The target is an IPExxxVDY family protein from Tunicatimonas.

Target sequence: MRTSLDISFQYDFVLFGINSPVKEYKLAWLLNQTCICHFKKDQDITLNKDGAATVSFTHYRYQRASQVWRLLENRPSESGLPDIYLMPELSEWNFLLWLHDPGEHISLSQLQQNLKTIPDIESFSQISVDLLANKDNLLF

Starting nanobody, numbered sequentially along the chain: QVQLVESGGGLVQPRGSLRLSCAASGFTIDNKKLSWYRQAPGKEREMVSTISISGGTTNYSDSVKGRFTISRDNAKNTVYLHMNSLKPEDTAVYYCNAGGGRFSPWGQGTQVTVSS

Predicted complex (target, then binder):
Amino acid sequence: MRTSLDISFQYDFVLFGINSPVKEYKLAWLLNQTCICHFKKDQDITLNKDGAATVSFTHYRYQRASQVWRLLENRPSESGLPDIYLMPELSEWNFLLWLHDPGEHISLSQLQQNLKTIPDIESFSQISVDLLANKDNLLF
Amino acid sequence: QVQLVESGGGLVQPRGSLRLSCAASGFTIDNKKLSWYRQAPGKEREMVSTISISGGTTNYSDSVKGRFTISRDNAKNTVYLHMNSLKPEDTAVYYCNAGGGRFSPWGQGTQVTVSS
Repeated sequence: MRTSLDISFQYDFVLFGINSPVKEYKLAWLLNQTCICHFKKDQDITLNKDGAATVSFTHYRYQRASQVWRLLENRPSESGLPDIYLMPELSEWNFLLWLHDPGEHISLSQLQQNLKTIPDIESFSQISVDLLANKDNLLF
Repeated sequence: QVQLVESGGGLVQPRGSLRLSCAASGFTIDNKKLSWYRQAPGKEREMVSTISISGGTTNYSDSVKGRFTISRDNAKNTVYLHMNSLKPEDTAVYYCNAGGGRFSPWGQGTQVTVSS
């Protein structure tokens, strides 16, 4: 449970969009081979859409000391569903890479260099989180 | 807006060479995989070549291996296809693509015609 002081850190994360045609487990594996991380499958992220059925998004998590990394599917984990997104304003990205690093130990430039070497990544970009309308969906 | 503009096509003799260019505007190619496709009349658009974000990995269709070379120049926001030893079967409209993408538009393409 968060305290009032913890609320100021809810939005202290770095976000990348990633497009890749591979399945989420393959992308997690590729990142583990390239980026000095060890993503493991974690509980799906769920959203309640207008009081209707819950929509789920695949989630991989890696923690090292105070760092937490999350790989998130931006589309629902079930195929054939309509375009319901974890972050609708980021619909051009089928994966999101979420990084919380309060000690500032992650070299973002090195991370980006590593991402560039993965042939199965079609594009990526760091996303400015200041203007995201749905950033509450990324509170963990 | 977001646009890809292909150029450098034309009429060329068999065994000739051409260099195609594709300039991106409204976005940068820096963090995008780049691809060339082609479409001959009555056929589906097919992949010709790809180049990874870093430029360290290239792929070619079997029909063009050893004859075509893809390259990227991020400073000019441009991808190239250098085509050698051209054959009549290479006649098509050539298109580039950035990001593999649902987001990247298709341009008008550039016509390459190889005649005997």

Every structure and every effect on binding here is computed by a predictive model, not measured.

The first candidate carries G100Y, and its predicted binding is greatly diminished. The binder's Gly100, in CDR3, only grazes the target's Glu122, and with tyrosine there the model cannot place the binder with confidence. That leaves no reliable contacts to explain the loss. The starting design remains the reference.

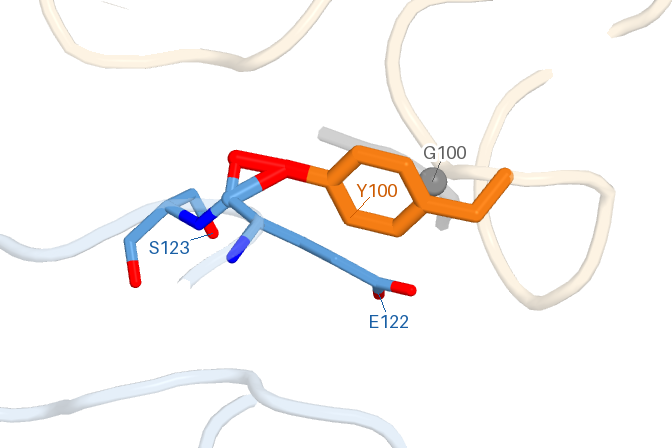
G100Y, with the old side chain in gray, the new one in orange and the target's Glu122 and Ser123 in blue. Only one of the repeated predictions is pictured each time, with dashes for its possible hydrogen bonds; the text counts only contacts that most of the models share.

For S54D, the predicted verdict is improved binding. The binder's Ser54, in CDR2, rests against the target's Lys116 and shares a backbone hydrogen bond with it. Aspartate keeps both contacts and also reaches the neighboring Thr117 on the same helix. In CDR3, the binder's Arg102 and Phe103 pick up the target's Asn19 and Ser123, respectively. A negative charge plausibly suits a spot beside a lysine, although no salt bridge appears. This candidate becomes the reference.

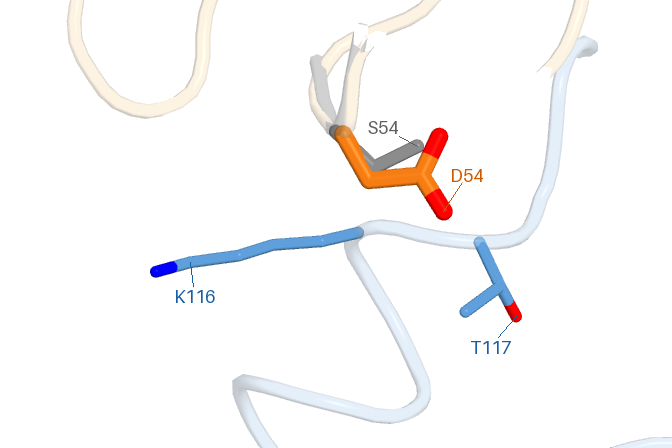
S54D beside the target's Lys116 and Thr117.

With T57S and G100N applied, binding is expected to be sharply reduced. The binder's Thr57, in CDR2, leans on the target's Pro119, and serine, one methyl group smaller, hardly reaches it. The new Asn100 does more than glycine did, lying against the target's Glu122 and hydrogen bonding to it. Lost contact with the proline may outweigh that gain, but the two swaps cannot be judged separately. Neither is kept.

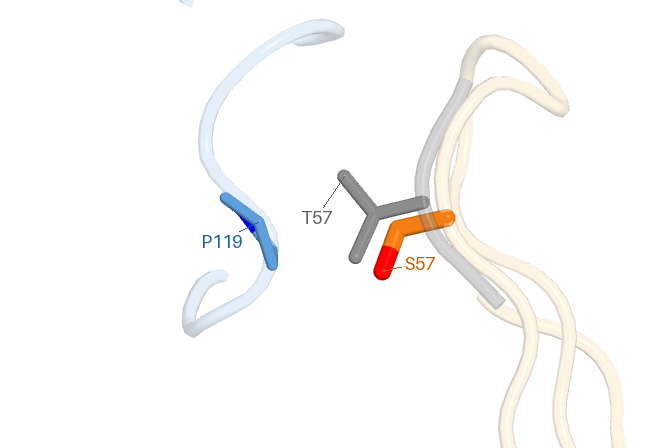
T57S beside the target's Pro119.

The K32Y and G56V variant's predicted affinity rises above the reference. In CDR1, the binder's Lys32 only skims the target's Glu122 and Ser123, whereas tyrosine settles against Ser123. Position 56, in CDR2, has no consistent contact as glycine or valine. The aromatic ring is therefore the more visible explanation, though it is not tested alone.

The gain comes despite three losses: the hydrogen bond from the binder's Lys33 to the target's Pro119 backbone, the binder's Thr57 contact with that proline, and the backbone bond from the binder's Asp54 to the target's Lys116. Both swaps enter the reference.

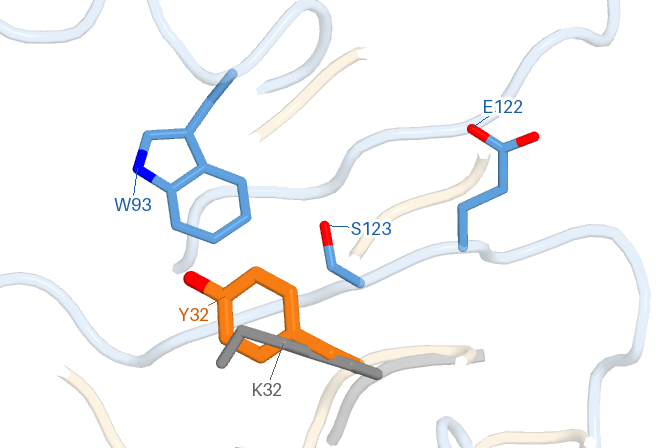
K32Y with the target's Trp93, Glu122 and Ser123.

The next mutant combines G99S and G100F, and modelled binding is preserved at about the same level. Both CDR3 glycines make only glancing contact. The binder's new Ser99 sits against the target's Glu122 and forms a backbone hydrogen bond to Ser123, while its Phe100 brushes the target's Asn19 and Glu92. Elsewhere, the binder's Ile53, Arg102 and Phe103 gain contacts with the target's Glu122, Tyr85 and Ser91, respectively. These additions bring no clear benefit, so the reference stands.

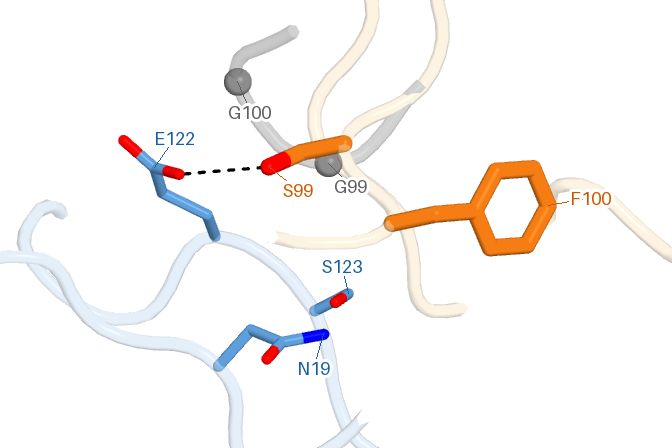
G99S and G100F with the target's Asn19, Glu122 and Ser123.

For K33N with R102W, the computed verdict is much worse binding. In the reference, both binder residues engage the target's Glu122: Lys33 through close contact and a backbone hydrogen bond, Arg102 through a salt bridge. After the swaps, the model finds no trustworthy arrangement of the complex. Removing two positive charges near a glutamate is a plausible cause, as is the bulk of tryptophan. The pair is dropped.

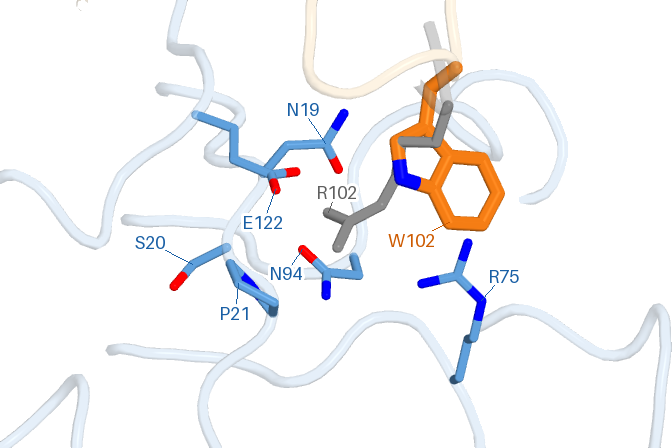
R102W with the target's Asn19, Ser20, Pro21, Arg75, Asn94 and Glu122.

With G100F and F103N applied, predicted binding is enhanced. The binder's position 100 trades its faint contact with the target's Glu122 for a backbone hydrogen bond to Asn19. Its Phe103 was only skimming the target's Glu92, and asparagine makes no lasting contact there. Nearby, the binder's Gly99 gains a backbone bond to the target's Ser123, and its Arg102 gains a salt bridge with the target's Asp83 and a hydrogen bond to Tyr85.

CDR3 seems to sit differently as a whole. Since G100F gave no net gain alongside G99S, its effect may depend on its neighbors. This pair joins the reference.

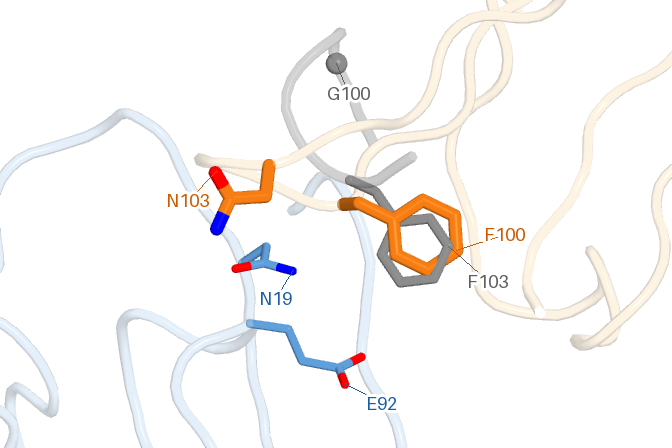
G100F and F103N near the target's Asn19 and Glu92, with the old binder laid onto the new pose.

The G99D and F100D variant's predicted affinity sinks below the reference. The binder's Asp99 hydrogen bonds to the target's Asn19 and Ser123, but it also puts a negative charge close to Glu122. Its Asp100 loses the backbone bond to Asn19 and finds no replacement. The binder's Lys33 gains a salt bridge with the target's Glu122, yet its Arg102 lets go of the target's Asp83 and Tyr85, and its Asp54 slips off Lys116. Charge repulsion probably contributes, and neither swap is retained.

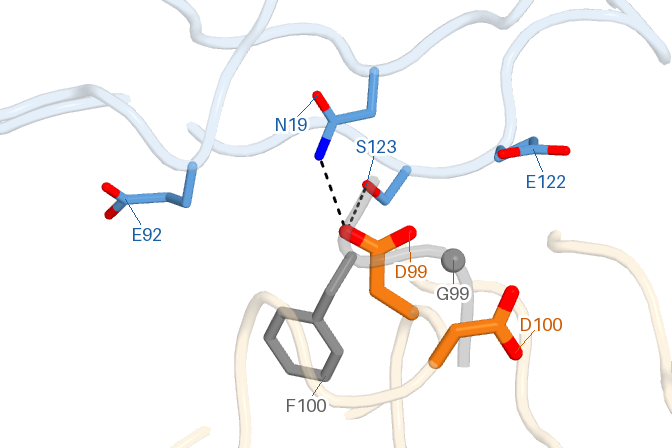
G99D and F100D with the target's Asn19, Glu92, Glu122 and Ser123.

In the mutant with S52T and G99S, modelled binding is enhanced. The binder's Ser52, in CDR2, has no regular partner, but threonine, with its extra methyl group, meets the target's Pro119. The binder's Ser99 keeps glycine's backbone bond to the target's Ser123, adds one to Asn19 and nestles against Glu122 without bringing a negative charge. The binder's Lys33 now forms a salt bridge with that glutamate, and its Arg102 leaves the target's Asp83 for Ser91 and Glu92. Either swap could be responsible, and both go into the reference.

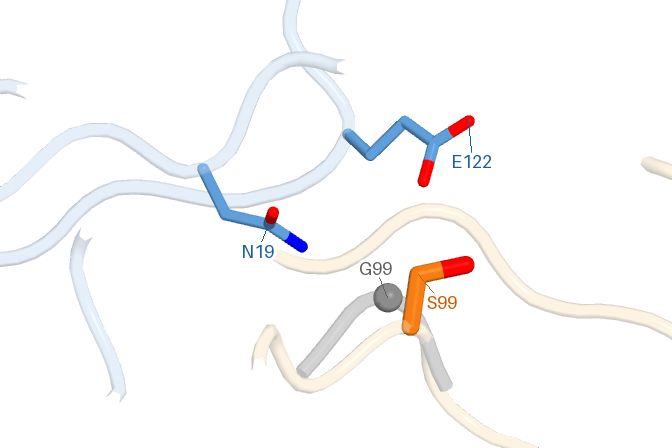
G99S between the target's Asn19 and Glu122.

For T52M, the predicted verdict is worse binding. Methionine still touches the target's Pro119, and the binder's Tyr32 gains contact with the target's Trp93. However, the binder's Asp54 and Arg102 lose their contacts with the target's Lys116 and Glu92, respectively. The longer side chain may nudge the binder out of position where compact threonine fits. Threonine stays.

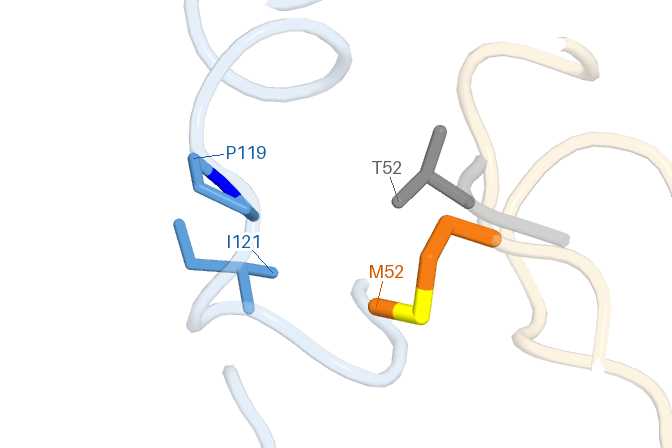
T52M beside the target's Pro119 and Ile121.

With D54S and S99G applied, binding is expected to be greatly reduced. Both swaps restore starting residues. The binder's Ser54 scarcely reaches the target's Lys116, and its Gly99 keeps the backbone bond to the target's Ser123 but loses Asn19 and Glu122. The binder's Lys33 loses its salt bridge, while its Arg102 shifts from the target's Ser91 and Glu92 to Asp83, close to the like-charged Arg75. The loss agrees with the earlier benefit of aspartate at 54, though position 99 may share the blame. The reference is unchanged.

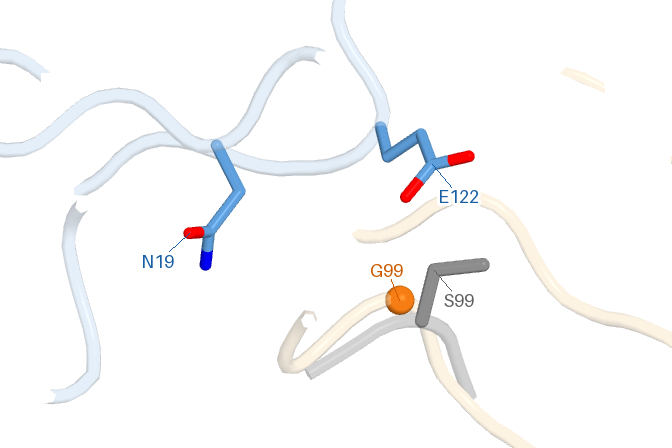
S99G with the target's Asn19 and Glu122.

The K33R and T52G variant's predicted affinity falls far below the reference. The binder's Arg33 reproduces lysine's contacts with the target's Glu122, including the backbone bond and salt bridge. Its Gly52 has no side chain to offer the target's Pro119, and its Asp54 also loses Lys116, although its Tyr32 gains the target's Trp93. A loosened CDR2 is the visible damage, but a cost from the bulkier arginine cannot be excluded. Both swaps are set aside.

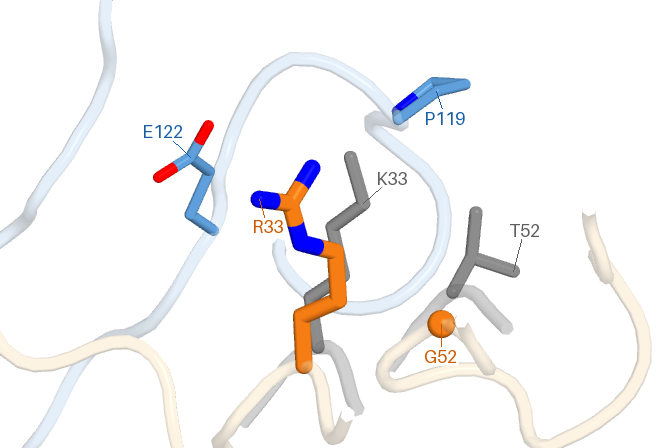
K33R and T52G with the target's Pro119 and Glu122.

The mutant with F100M and R102Y shows diminished binding in the model. In this reference, the binder's Phe100 only brushes the target's Asn19, and methionine makes similarly light contacts with Asn19, Glu92 and Ser123. The larger change is at the binder's position 102. Arginine hydrogen bonds to the target's Ser91 and lies along Ser91 and Glu92, while tyrosine engages nothing consistently. The binder's Ser99 also loses its bond to the target's Asn19. A long, positive side chain seems better suited to this acidic loop, and the pair is not kept.

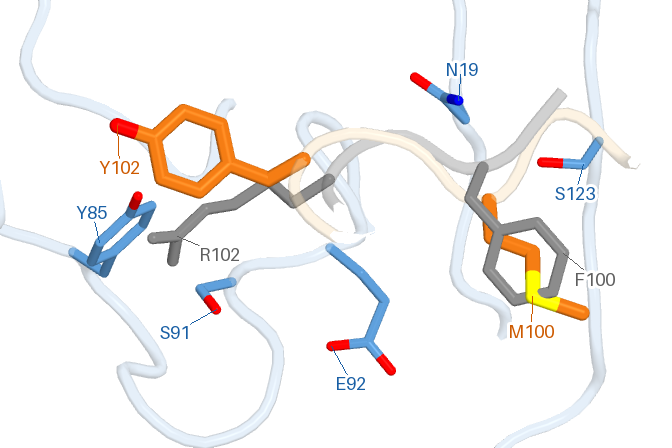
R102Y and F100M with the target's Asn19, Tyr85, Ser91, Glu92 and Ser123.

For T52G with S99G, the computed verdict is worse binding. The binder's Gly52 gives up the target's Pro119, and its Gly99 retains only the backbone bond to the target's Ser123. The Lys33 salt bridge disappears, the binder's Asp54 leaves the target's Lys116, and its Arg102 exchanges the target's Ser91 for Asp83. Both S99G candidates lose that Lys33 bridge and redirect the arginine, which suggests that serine helps organize nearby contacts. The reference holds.

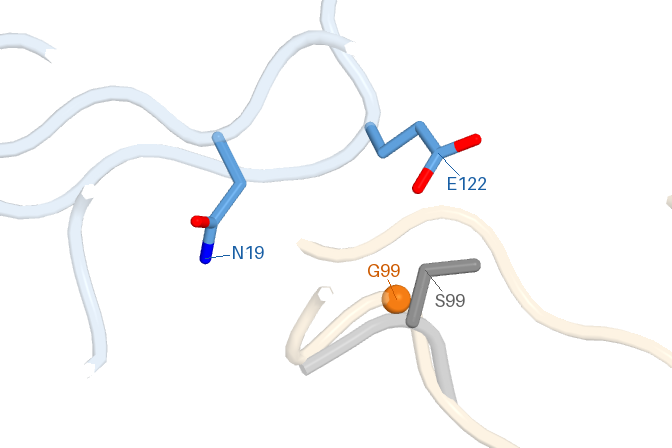
S99G next to the target's Asn19 and Glu122.

With S99H applied, predicted binding is roughly maintained. Histidine keeps serine's backbone bonds to the target's Asn19 and Ser123, still rests against Glu122, and adds a hydrogen bond to that glutamate. The position evidently has room for a larger polar side chain, but the extra bond brings no clear gain. Serine stays in the reference.

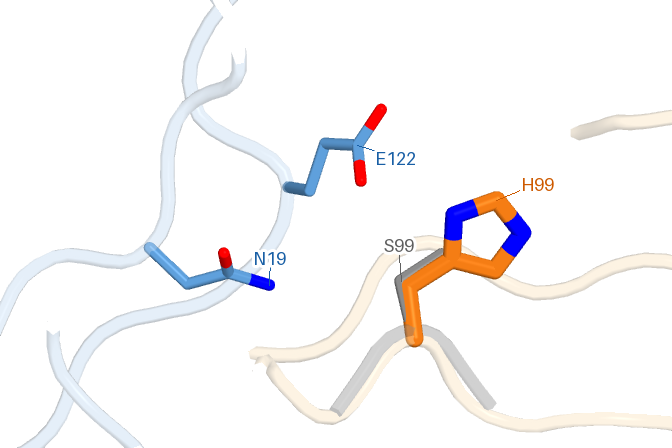
S99H with the target's Asn19 and Glu122.

The N31M and I53L variant's predicted affinity drops far below the reference. The binder's Met31, in CDR1, keeps asparagine's contact and backbone bond with the target's Phe124. Its Leu53 touches the same target residues as isoleucine: Lys116, Ile121, Glu122 and Phe124. The binder's Asp30 even gains a salt bridge with Lys116. The contacts do not explain this loss, though the exact side-chain shapes may matter. Neither swap is carried forward.

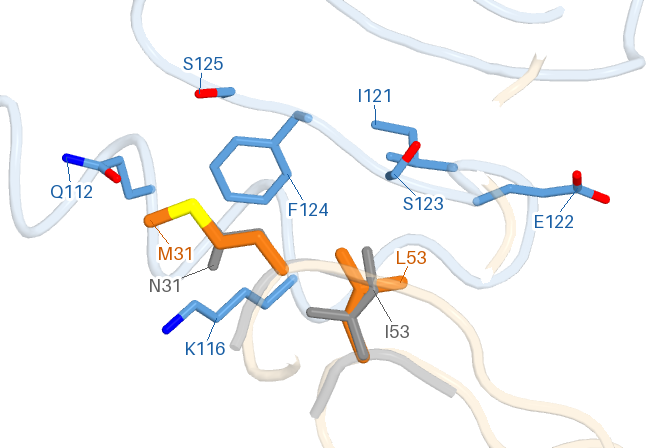
I53L and N31M with the target's Gln112, Lys116, Ile121, Glu122, Ser123, Phe124 and Ser125.

In the mutant with Y32N and S99T, modelled binding is greatly diminished. The binder's Tyr32 lies against the target's Ser123, but asparagine only grazes that residue and Glu122. Its Thr99 loses both of serine's backbone bonds, perhaps because a side chain that branches so near the backbone fits poorly here. The Lys33 salt bridge goes too, and the binder's Arg102 drifts from the target's Ser91 and Glu92 toward the positive Arg75. Both swaps are discarded.

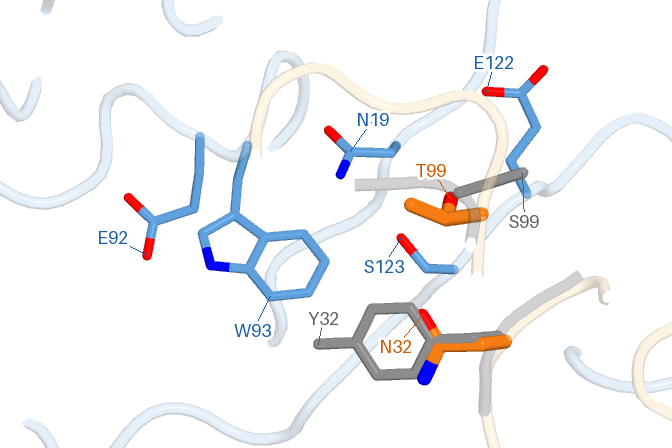
S99T and Y32N with the target's Asn19, Glu92, Trp93, Glu122 and Ser123.

The best design overall is the reference established by S52T and G99S. It carries K32Y, S52T, S54D, G56V, G99S, G100F and F103N. Its predicted binding is far better than the starting design's, and the model is confident in its interface.

Final sequence: QVQLVESGGGLVQPRGSLRLSCAASGFTIDNYKLSWYRQAPGKEREMVSTITIDGVTTNYSDSVKGRFTISRDNAKNTVYLHMNSLKPEDTAVYYCNASFGRNSPWGQGTQVTVSS

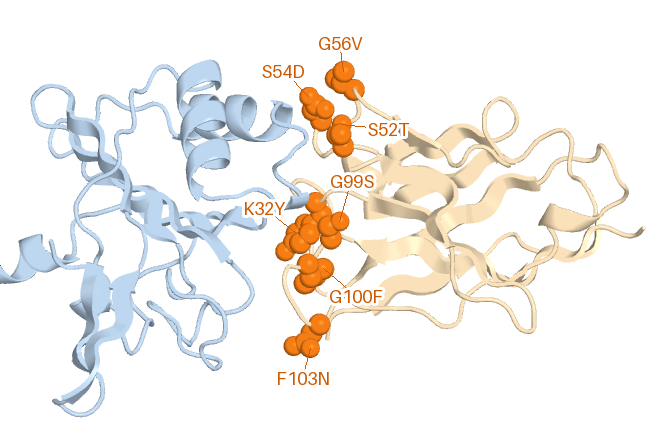
The final complex, with the target in pale blue, the binder in pale orange and the side chains that differ from the start as orange spheres.

The predictions favor a binder that follows the target's strand from Glu122 to Phe124. The binder's Asn31 and Lys33 pair with its backbone, the lysine adds a salt bridge to Glu122, and the aromatic Tyr32 covers Ser123. In CDR2, they favor compact threonine at 52 against the target's Pro119, isoleucine at 53 against its Ile121 and Phe124, and aspartate at 54 beside its Lys116. In CDR3, they favor serine or histidine at 99, with backbone bonds to the target's Asn19 and Ser123, and arginine at 102 along its Ser91 and Glu92 loop. The binder's Val56, Phe100 and Asn103 are retained without a firm contact of their own.

The clearest single swaps to avoid are methionine at 52 and, in the starting design, tyrosine at 100. Evidence from paired swaps also argues against glycine at 52, aspartates at 99 and 100, glycine or threonine at 99, and aromatic residues at 102. Even the conservative-looking K33R and I53L belong to candidates with large predicted losses, so keeping the same contacts is no guarantee of keeping the same fit.